# Designing a minibinder against YceD

This site on YceD, the large ribosomal RNA subunit accumulation protein from Oxalobacteraceae, poses a problem of mixed chemistry. Acidic side chains lie beside exposed leucines and open stretches of backbone, so a binder has to cover nonpolar surface without leaving nearby polar groups short of partners. Every statement about binding here comes from a computed assessment of a predicted structure, with nothing measured.

Target sequence: MDAVLDDPGEFCRKNQQREGRVKVADLERLSVVCASKSGELQWAVTGRISPSGHSQLDLTVKGRIDLICQRCLEAFSFDLDSRAAIILAGSEEAADEIEDALDDDDPTEVIVGGEKIDILVLVEDEVLLTIPLSPRHDICPDTSRLVFGEKRESPFAVLKNLKTDGNKKN

Starting binder: QRRFSKKEVEEEIEEIKQMDDPELALRLIDRIQRKGGYYRNKVRVRRLAEEFEEELEELKEKYERRRQ

This is the structural model for those sequences.
């Protein structure tokens, strides 16, 4: 299934739809921030003309990715069920005017559309925007401090400094 | 969900200002800057990134000096 829209305007005028799957491992920017490259996302995009007369893509992304909890530094599953509305503008000036007309709390995005649109770029963008700036478990596992982490098996292991993020260890 | 919003950025900046560990602060600053940079084609994100650009750079310089 082709993830490139060769004519986004036509896609929107005809209310076309596309869907597909993508592996996290194939999304370079997302893979850098995930705890593992395992996982697969399901995406769907529908074109329409918005009430204001603009070409619009309605994107959904579902799946599960592995993130590093910034409080306890353990990996956790993060569930995605995200929706985005994306208006396609013809120029930077038009995009700014459309954005200015949106309500401050309107989550709709505005981008300058090109001749072609790569849906996977939009999917990756949406996931990265949905990931919190400081991802955390709702409730971190209550684990005792690891005694074996205090046992040094080599001088180099002792010399390594463990960095902590904004979260405290439990 | 907090989808890279002004509220989310403001809350994280306040947390950064209270951090003692420069490496943790710099890592979180990098996350905010990367998110703003990755999606500048989205007008909302570009404007949000621009709004906090100077403050984030000042915080980054502050923590880079403290790391030395």
């Amino acid at each position: 299934m082709d993830a490139v829209l060769d004519d986004p305007g036509e896609f929107c005028r005809k209310n076309q739809q596309r869907e597909g799957r993508v592996k996290v491992a194939d999304l370079e920017r997302l893979s850098v921030v995930c705890a593992s490259k395992s996982g697969e996302l399901q995406w769907a995009v529908t074109g329409r003309i918005s009430p204001s007369g603009h070409s619009q893509l309605d994107l959904t992304v579902k799946g599960r990715i592995d993130l590093i909890c910034q409080r306890c530094l353990e990996a956790f599953s993060f569930d995605l069920d995200s929706r985005a509305a994306i208006i396609l503008a013809g120029s930077e000036e038009a995009a700014d005017e459309i954005e200015d007309a949106l309500d401050d709390d309107d989550p709709t995005e505005v981008i300058v559309g090109g001749e072609k649109i790569d849906i996977l770029v939009l999917v990756e963008d949406e996931v990265l925007l949905t990931i919190p700036l400081s991802p955390r478990h709702d409730i971190c596992p209550d684990t005792s401090r690891l005694v074996f982490g205090e046992k040094r098996e080599s001088p180099f292991a002792v010399l390594k400094n463990l960095k902590t993020d904004g979260n405290k260890k439990n | 969900q907090r989808r890279f919003s002004k509220k989310e950025v403001e809350e994280e900046i306040e947390e950064i200002k209270q951090m003692d560990d420069p490496e943790l602060a710099l890592r979180l600053i990098d996350r905010i800057q990367r998110k703003g940079g990755y999606y500048r084609n989205k007008v909302r994100v570009r404007r949000l990134a621009e709004e906090f650009e100077e403050e984030l750079e000042e915080l980054k310089e502050k923590y880079e000096r403290r790391r030395q």

In the starting model, the binder's first two helices gather around target Leu133, and helix 2 continues along target Leu128 and Leu129. The following loop and helix 3 face the target's acidic Asp96, Glu99, Asp100 and Glu109. All substitutions are in the binder, and each variant is made from, and compared with, the best design so far.

## The acidic patch and the loop before helix 3

With E8Q, V9L and R44N, computed binding goes down. Binder Glu8 originally hydrogen-bonds to the backbone of target Leu133, which binder Val9 grazes, and neither replacement holds a steady contact. In helix 3, Arg44 forms a salt bridge with target Glu109, whereas the shorter, neutral Asn only brushes it. The lost polar contacts may explain the drop, although the whole binder also shifts. The starting design is retained.

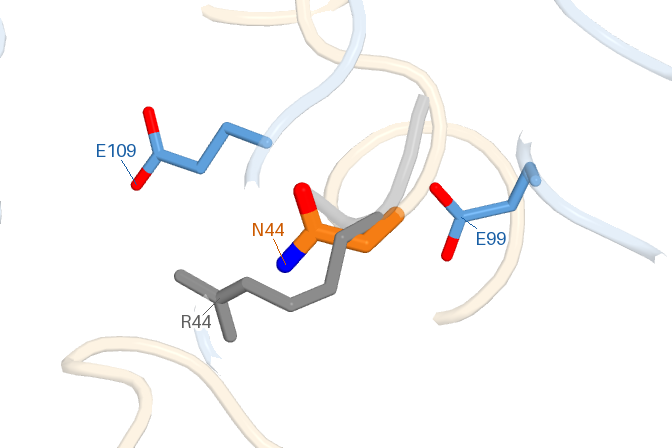
R44N beside target Glu99 and Glu109, with the old side chain gray, the new one orange and target residues blue. Here and below, any dashes link polar atoms that lie close in one sampled model; a bond that most other predictions lack is treated as absent in the text.

E12T, G37E and K42Y bring computed binding up. In the binder's loop, Tyr42 trades the lysine's salt bridge with target Asp125 for a hydrogen bond and packing against that residue, while still lying against target Glu109, Ile111 and Leu129. A ring tipped with a hydroxyl plausibly suits this partly greasy, partly acidic surface. Binder Thr12 keeps the contact with target Leu133, and position 37 has no steady partner before or after. All three substitutions are carried forward, with their separate effects unknown.

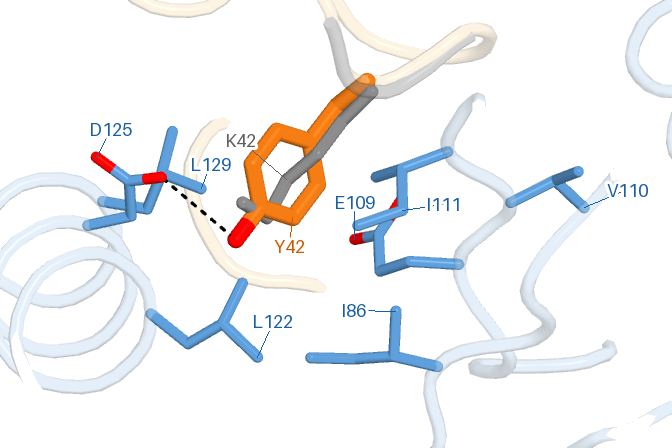
K42Y among target Glu109, Ile111, Asp125 and Leu129.

Y39E, N41E and R47L send computed binding far down. Beforehand, binder Tyr39 rests on target Asp125, Leu128 and Leu129, binder Asn41 skims a target strand, and binder Arg47 pairs with target Asp96 and Asp100. The variant cannot be placed reliably, so its contacts are unknown. Adding acids and removing a base opposite an acidic surface is a likely cause, and the set is dropped.

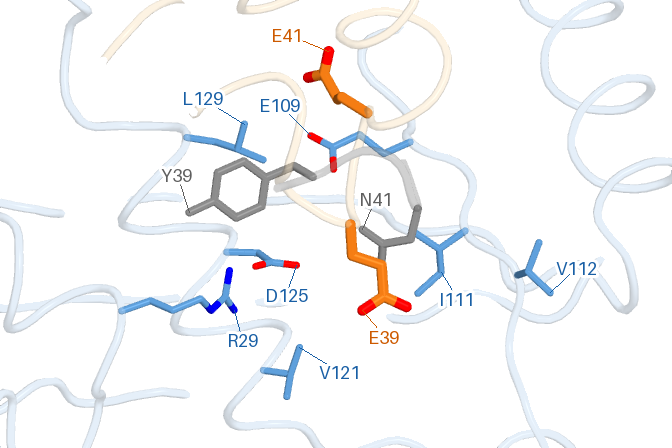
Y39E and N41E with target Arg29, Ile111, Val112, Asp125 and Leu129.

After E15Q, R31F and R46A, computed binding falls steeply. Binder positions 15 and 46 lose their salt bridges to target Arg136 and Asp96, respectively. In helix 2, Phe31 still touches target Leu133, but it cannot donate the arginine's hydrogen bond to that backbone and no longer packs against target Gln70. Polar links disappear from all three helices at once, so the cost may be shared. None of the substitutions is kept.

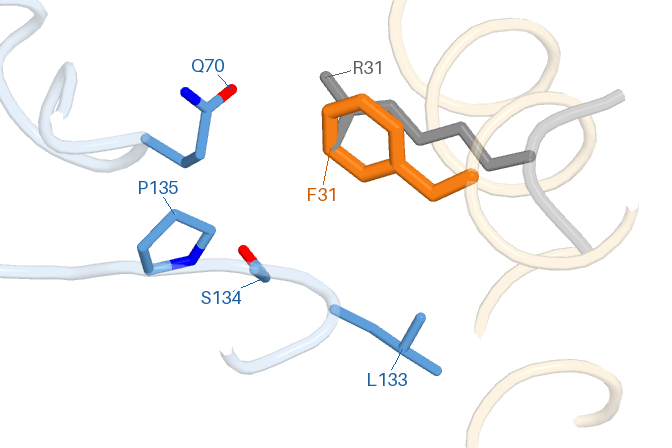
R31F near target Gln70, Leu133, Ser134 and Pro135.

R47A alone takes computed binding down. From helix 3, Arg47 makes salt bridges with target Asp96 and Asp100, hydrogen-bonds to the Asp96 backbone and lies against Glu99. Alanine reaches none of them. Because the substitution is isolated, it supports the value of a long, positive side chain over this acidic helix, and Arg47 stays.

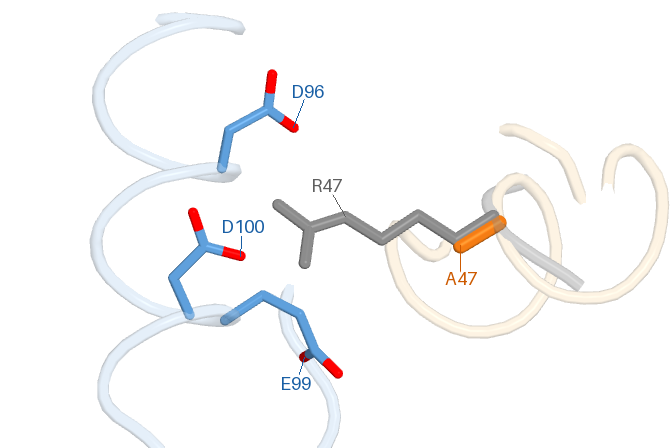
R47A opposite target Asp96, Glu99 and Asp100.

## Helix 2 and the target's leucines

For V9I, K35F and R47H, computed binding goes down sharply. Binder Lys35 hydrogen-bonds to the backbone of target Leu128 and Ile131 and lies along Leu129 and Leu133. Phe35 makes no lasting contact, perhaps because a rigid ring cannot follow the same path. Binder His47 offers a hydrogen bond to target Asp96 in place of the arginine's salt bridges, and binder Ile9 has no steady partner. Since losing Arg47 is costly by itself, Phe35 cannot take all the blame. The variant is set aside.

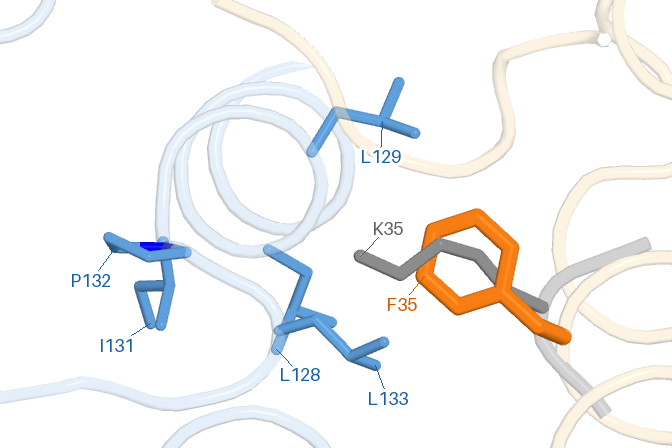
K35F with target Leu128, Leu129, Ile131 and Leu133.

Computed binding goes up with the single substitution Y39L. At the end of helix 2, leucine covers the same target residues as tyrosine: Asp125, Leu128 and Leu129. Binder Tyr38 gains a backbone hydrogen bond to target Arg29, while binder Tyr42 loses its hydrogen bond to target Asp125 and binder Arg31 its packing against target Leu133. The smaller side chain may let the helix settle better, but the contacts give no clear explanation. Leu39 is carried forward.

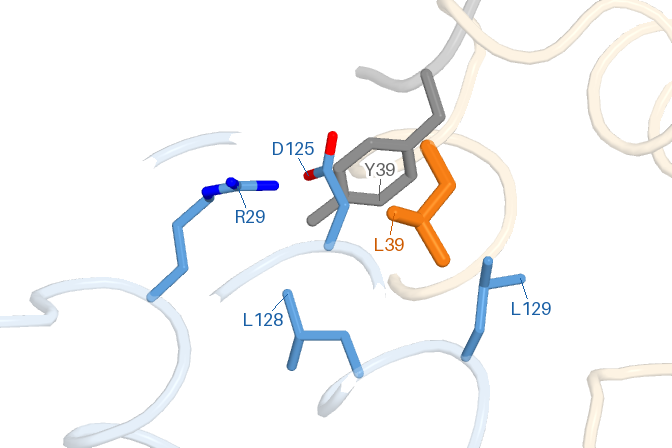
Y39L beside target Arg29, Asp125, Leu128 and Leu129.

R2P, K35M and Y38W together raise computed binding. Binder Trp38 keeps the tyrosine's contacts with target Arg29 and spreads onto target Val33 and Leu128. Binder Met35 gives up the lysine's hydrogen bonds and lies against target Leu128 and Leu129, which suggests that a flexible nonpolar chain can serve here. Near the binder's N-terminus, Pro2 rests on target Pro132, where Arg2 made only glancing contacts nearby. Broader nonpolar coverage is a reasonable explanation for the set, and all three join the best design so far.

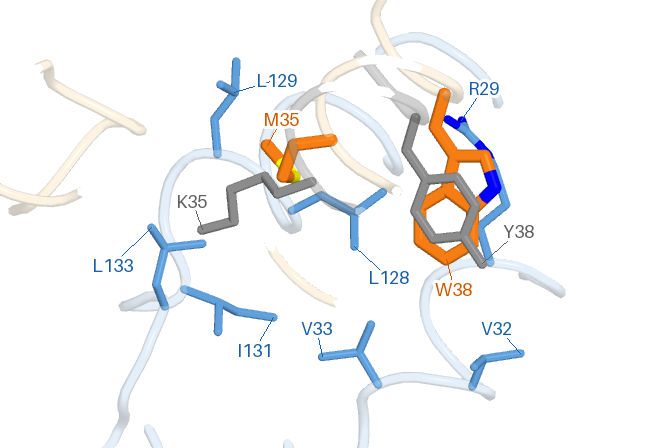
Y38W and K35M with target Arg29, Val33, Leu128 and Leu129.

With R3Y, W38F and V43I, computed binding drops. Binder Tyr3 lies against target Leu129 and Thr130 but lacks the arginine's salt bridges to Glu109 and Glu126. Binder Phe38 holds on to target Arg29 and Leu128 and touches target Val32 instead of Val33, while binder Ile43 reproduces the valine's contacts. Either the missing charge or the smaller ring could be responsible, and the variant is not kept.

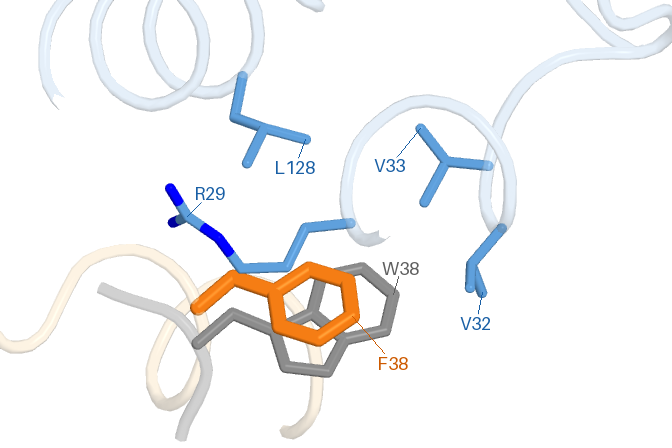
W38F near target Arg29, Val32, Val33 and Leu128, with the old binder laid onto the new pose.

## Around target Leu133 and the Glu109 strand

V9E, M19F and R44Y drive computed binding a long way down. Tyr44 loses the binder's salt bridge from that position to target Glu109, and neither binder Glu9 nor Phe19 finds a steady contact. The binder moves, breaking the pairing of its Glu15 with target Arg136 and the hydrogen bonds from its Arg31 to the target backbone. Both variants that replace Arg44 shift and fare worse, but both also replace Val9, so the cause is unresolved. The substitutions are discarded.

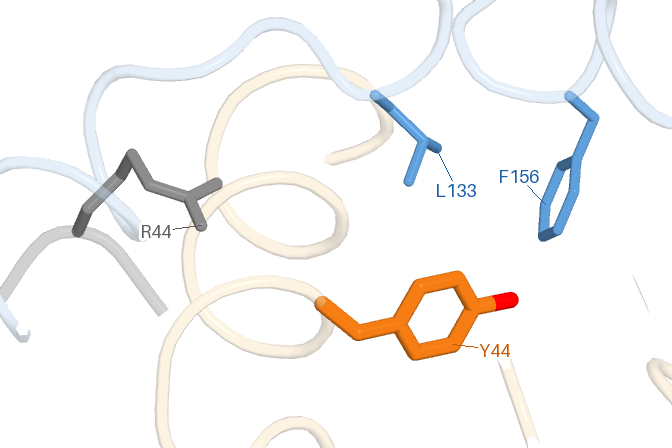
R44Y with target Leu133 and Phe156, the old binder superimposed on the new pose.

F4M, E15F and Y42W lower computed binding. Binder Met4 touches target Leu133 as the phenylalanine does, and binder Trp42 keeps the tyrosine's contacts while adding target Ile86. The clearest local loss is in helix 1, where Phe15 cannot replace the glutamate's hydrogen bond to target Ser134 or its salt bridge with Arg136. Binder Arg31 also loses contacts. These losses may outweigh any extra packing, and the best design so far stands.

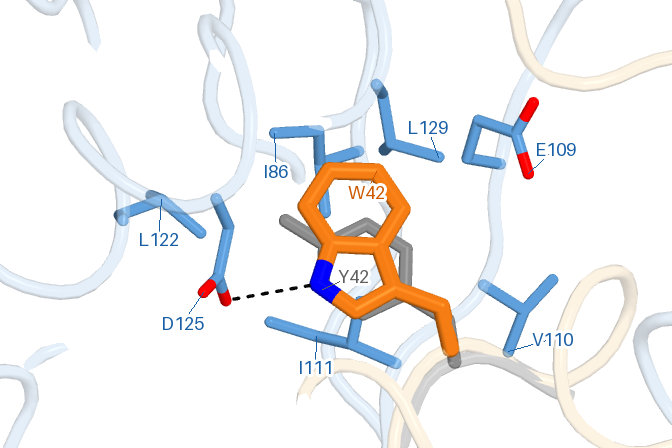
Y42W among target Ile86, Glu109, Ile111, Asp125 and Leu129.

On its own, I32E brings computed binding down heavily. This helix 2 position sits against target Leu133 with either side chain, but the substitution puts a carboxylate against a leucine. The likely penalty is the removal of water from a charge that gets no partner in return. Neighboring binder Arg31 also rearranges its hydrogen bonds. Ile32 stays.

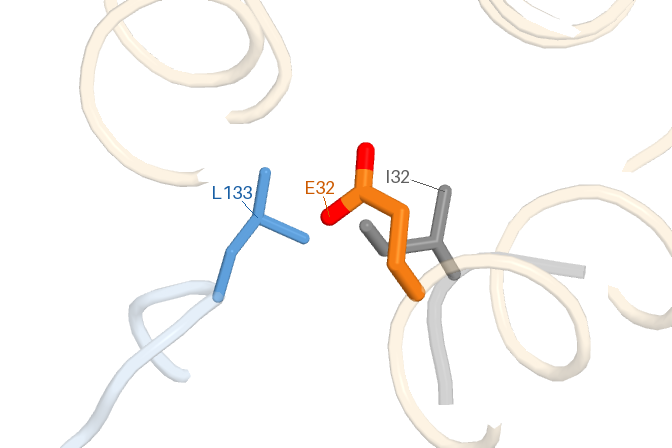
I32E next to target Leu133.

V43E leaves computed binding about level. At the start of helix 3, Glu43 keeps the valine's packing against target Ala95 and Glu99 and its backbone hydrogen bond with Val110, although it comes close to the like charge of target Asp96. A main-chain bond needs no particular side chain, which may explain the tolerance. Binder Arg31 loses its hydrogen bonds to target Leu128 and Ile131 here too, so that loss alone is a weak explanation for earlier drops. Val43 is retained.

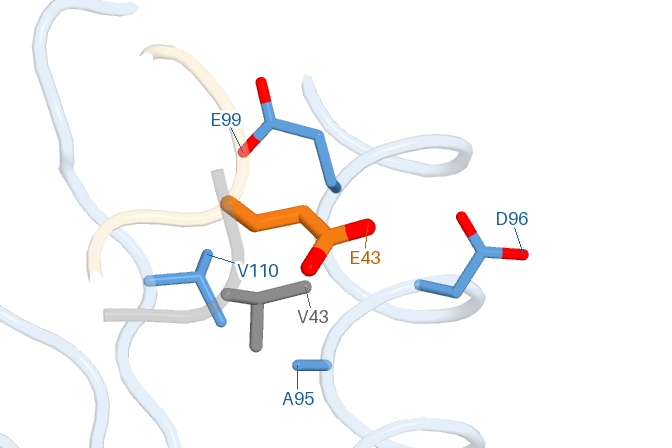
V43E with target Ala95, Asp96, Glu99 and Val110.

## The N-terminus and the interface rim

Under Q1I, E8L and W38Q, computed binding goes down. Binder Ile1 gains packing against target Phe78 and Pro132, but binder Leu8 cannot make the glutamate's hydrogen bond to the backbone of target Leu133. Binder Gln38 stays with target Arg29 while losing the tryptophan's reach to target Val33 and Leu128. The pose shifts as well, and the new terminal contacts apparently fail to compensate. Nothing is carried forward.

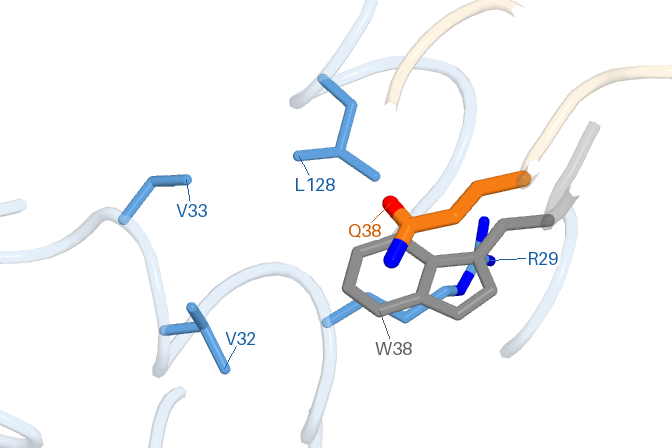
W38Q beside target Arg29, Val32, Val33 and Leu128.

P2F, R3I and R31V produce a large fall in computed binding. The binder repositions, with its residue 2 leaving target Pro132 for Pro107 and Glu109. Binder Ile3 lies along target Thr130 to Pro132, without the arginine's salt bridges. In helix 2, the short Val31 scarcely reaches the target, whereas Arg31 contacts target Val33 and Leu133 and bonds to nearby backbone. Removing both arginines probably matters, though their shares cannot be separated. The variant is dropped.

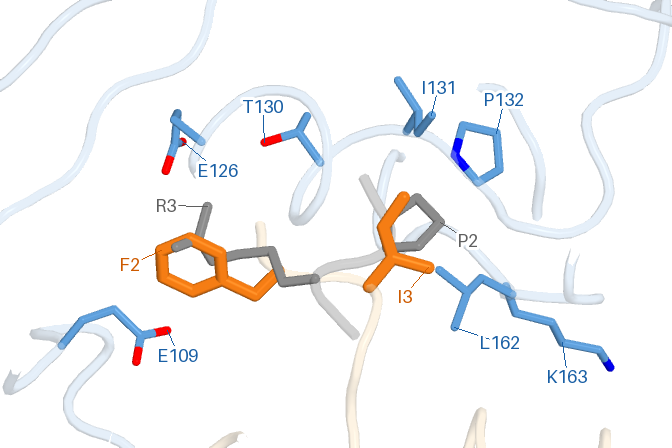
R3I and P2F with target Glu109, Glu126, Thr130, Ile131 and Pro132.

E8Q, L24F and R46Q move computed binding down. Binder Gln8 loses the hydrogen bond to target Leu133, and binder Gln46 the salt bridge with target Asp96. In helix 2, Phe24 meets target Gln70 and Arg136 in place of Leu73, while binder Glu15 loses its bond to target Ser134. The polar losses echo earlier variants at positions 8 and 46 and may account for the result. These substitutions are not kept.

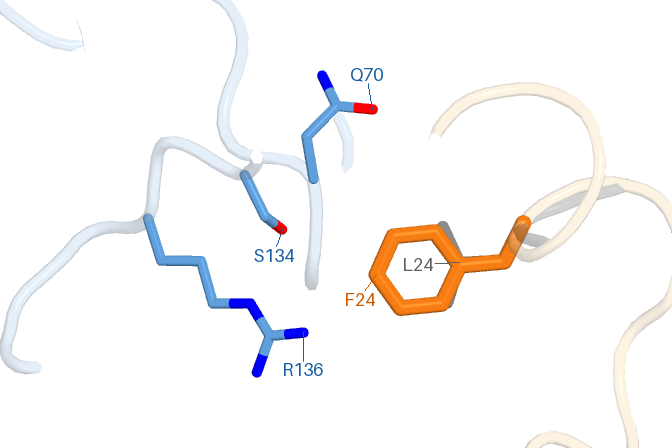
L24F near target Gln70, Ser134 and Arg136, with the old binder overlaid on the new pose.

## The whole interface

The best design overall carries R2P, E12T, K35M, G37E, Y38W, Y39L and K42Y. Its computed binding is far above that of the starting design, and its interface is predicted with confidence.

Final binder: QPRFSKKEVEETIEEIKQMDDPELALRLIDRIQRMGEWLRNYVRVRRLAEEFEEELEELKEKYERRRQ

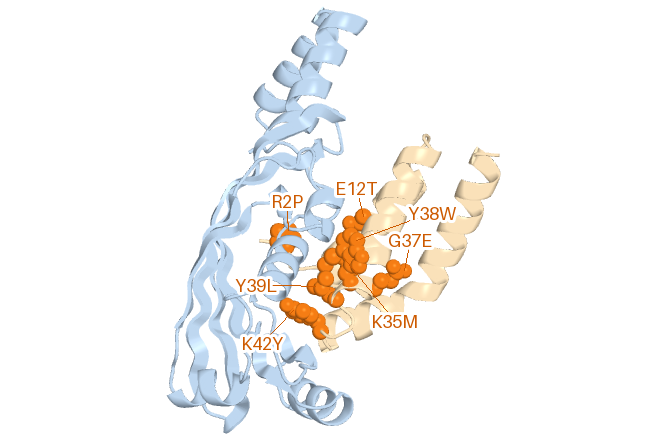
The final complex, with the target pale blue, the binder pale orange and side chains that differ from the start as orange spheres.

The predictions favor a nonpolar face on binder helix 2: Ile32 against target Leu133, Met35 and Leu39 over the target's Leu128 and Leu129 patch, and Trp38 reaching target Val33. In the adjoining loop, they favor Tyr42 where the target's greasy surface meets its Asp125. Around this center they favor matched charges, with binder Arg3, Arg44, Arg46 and Arg47 facing target acids and binder Glu15 facing target Arg136, while binder Glu8 and Arg31 bond to exposed backbone. Single substitutions support Ile32, Leu39 and Arg47 directly, and the other preferences are inferred from combined changes.

The predictions argue against a negative charge at binder position 32 and, less directly, against acids at 39 and 41, a rigid ring at 35, and trading salt bridges for extra nonpolar bulk at the rim. Position 43, which holds the target strand through its backbone, accepts either valine or glutamate with little change in computed binding.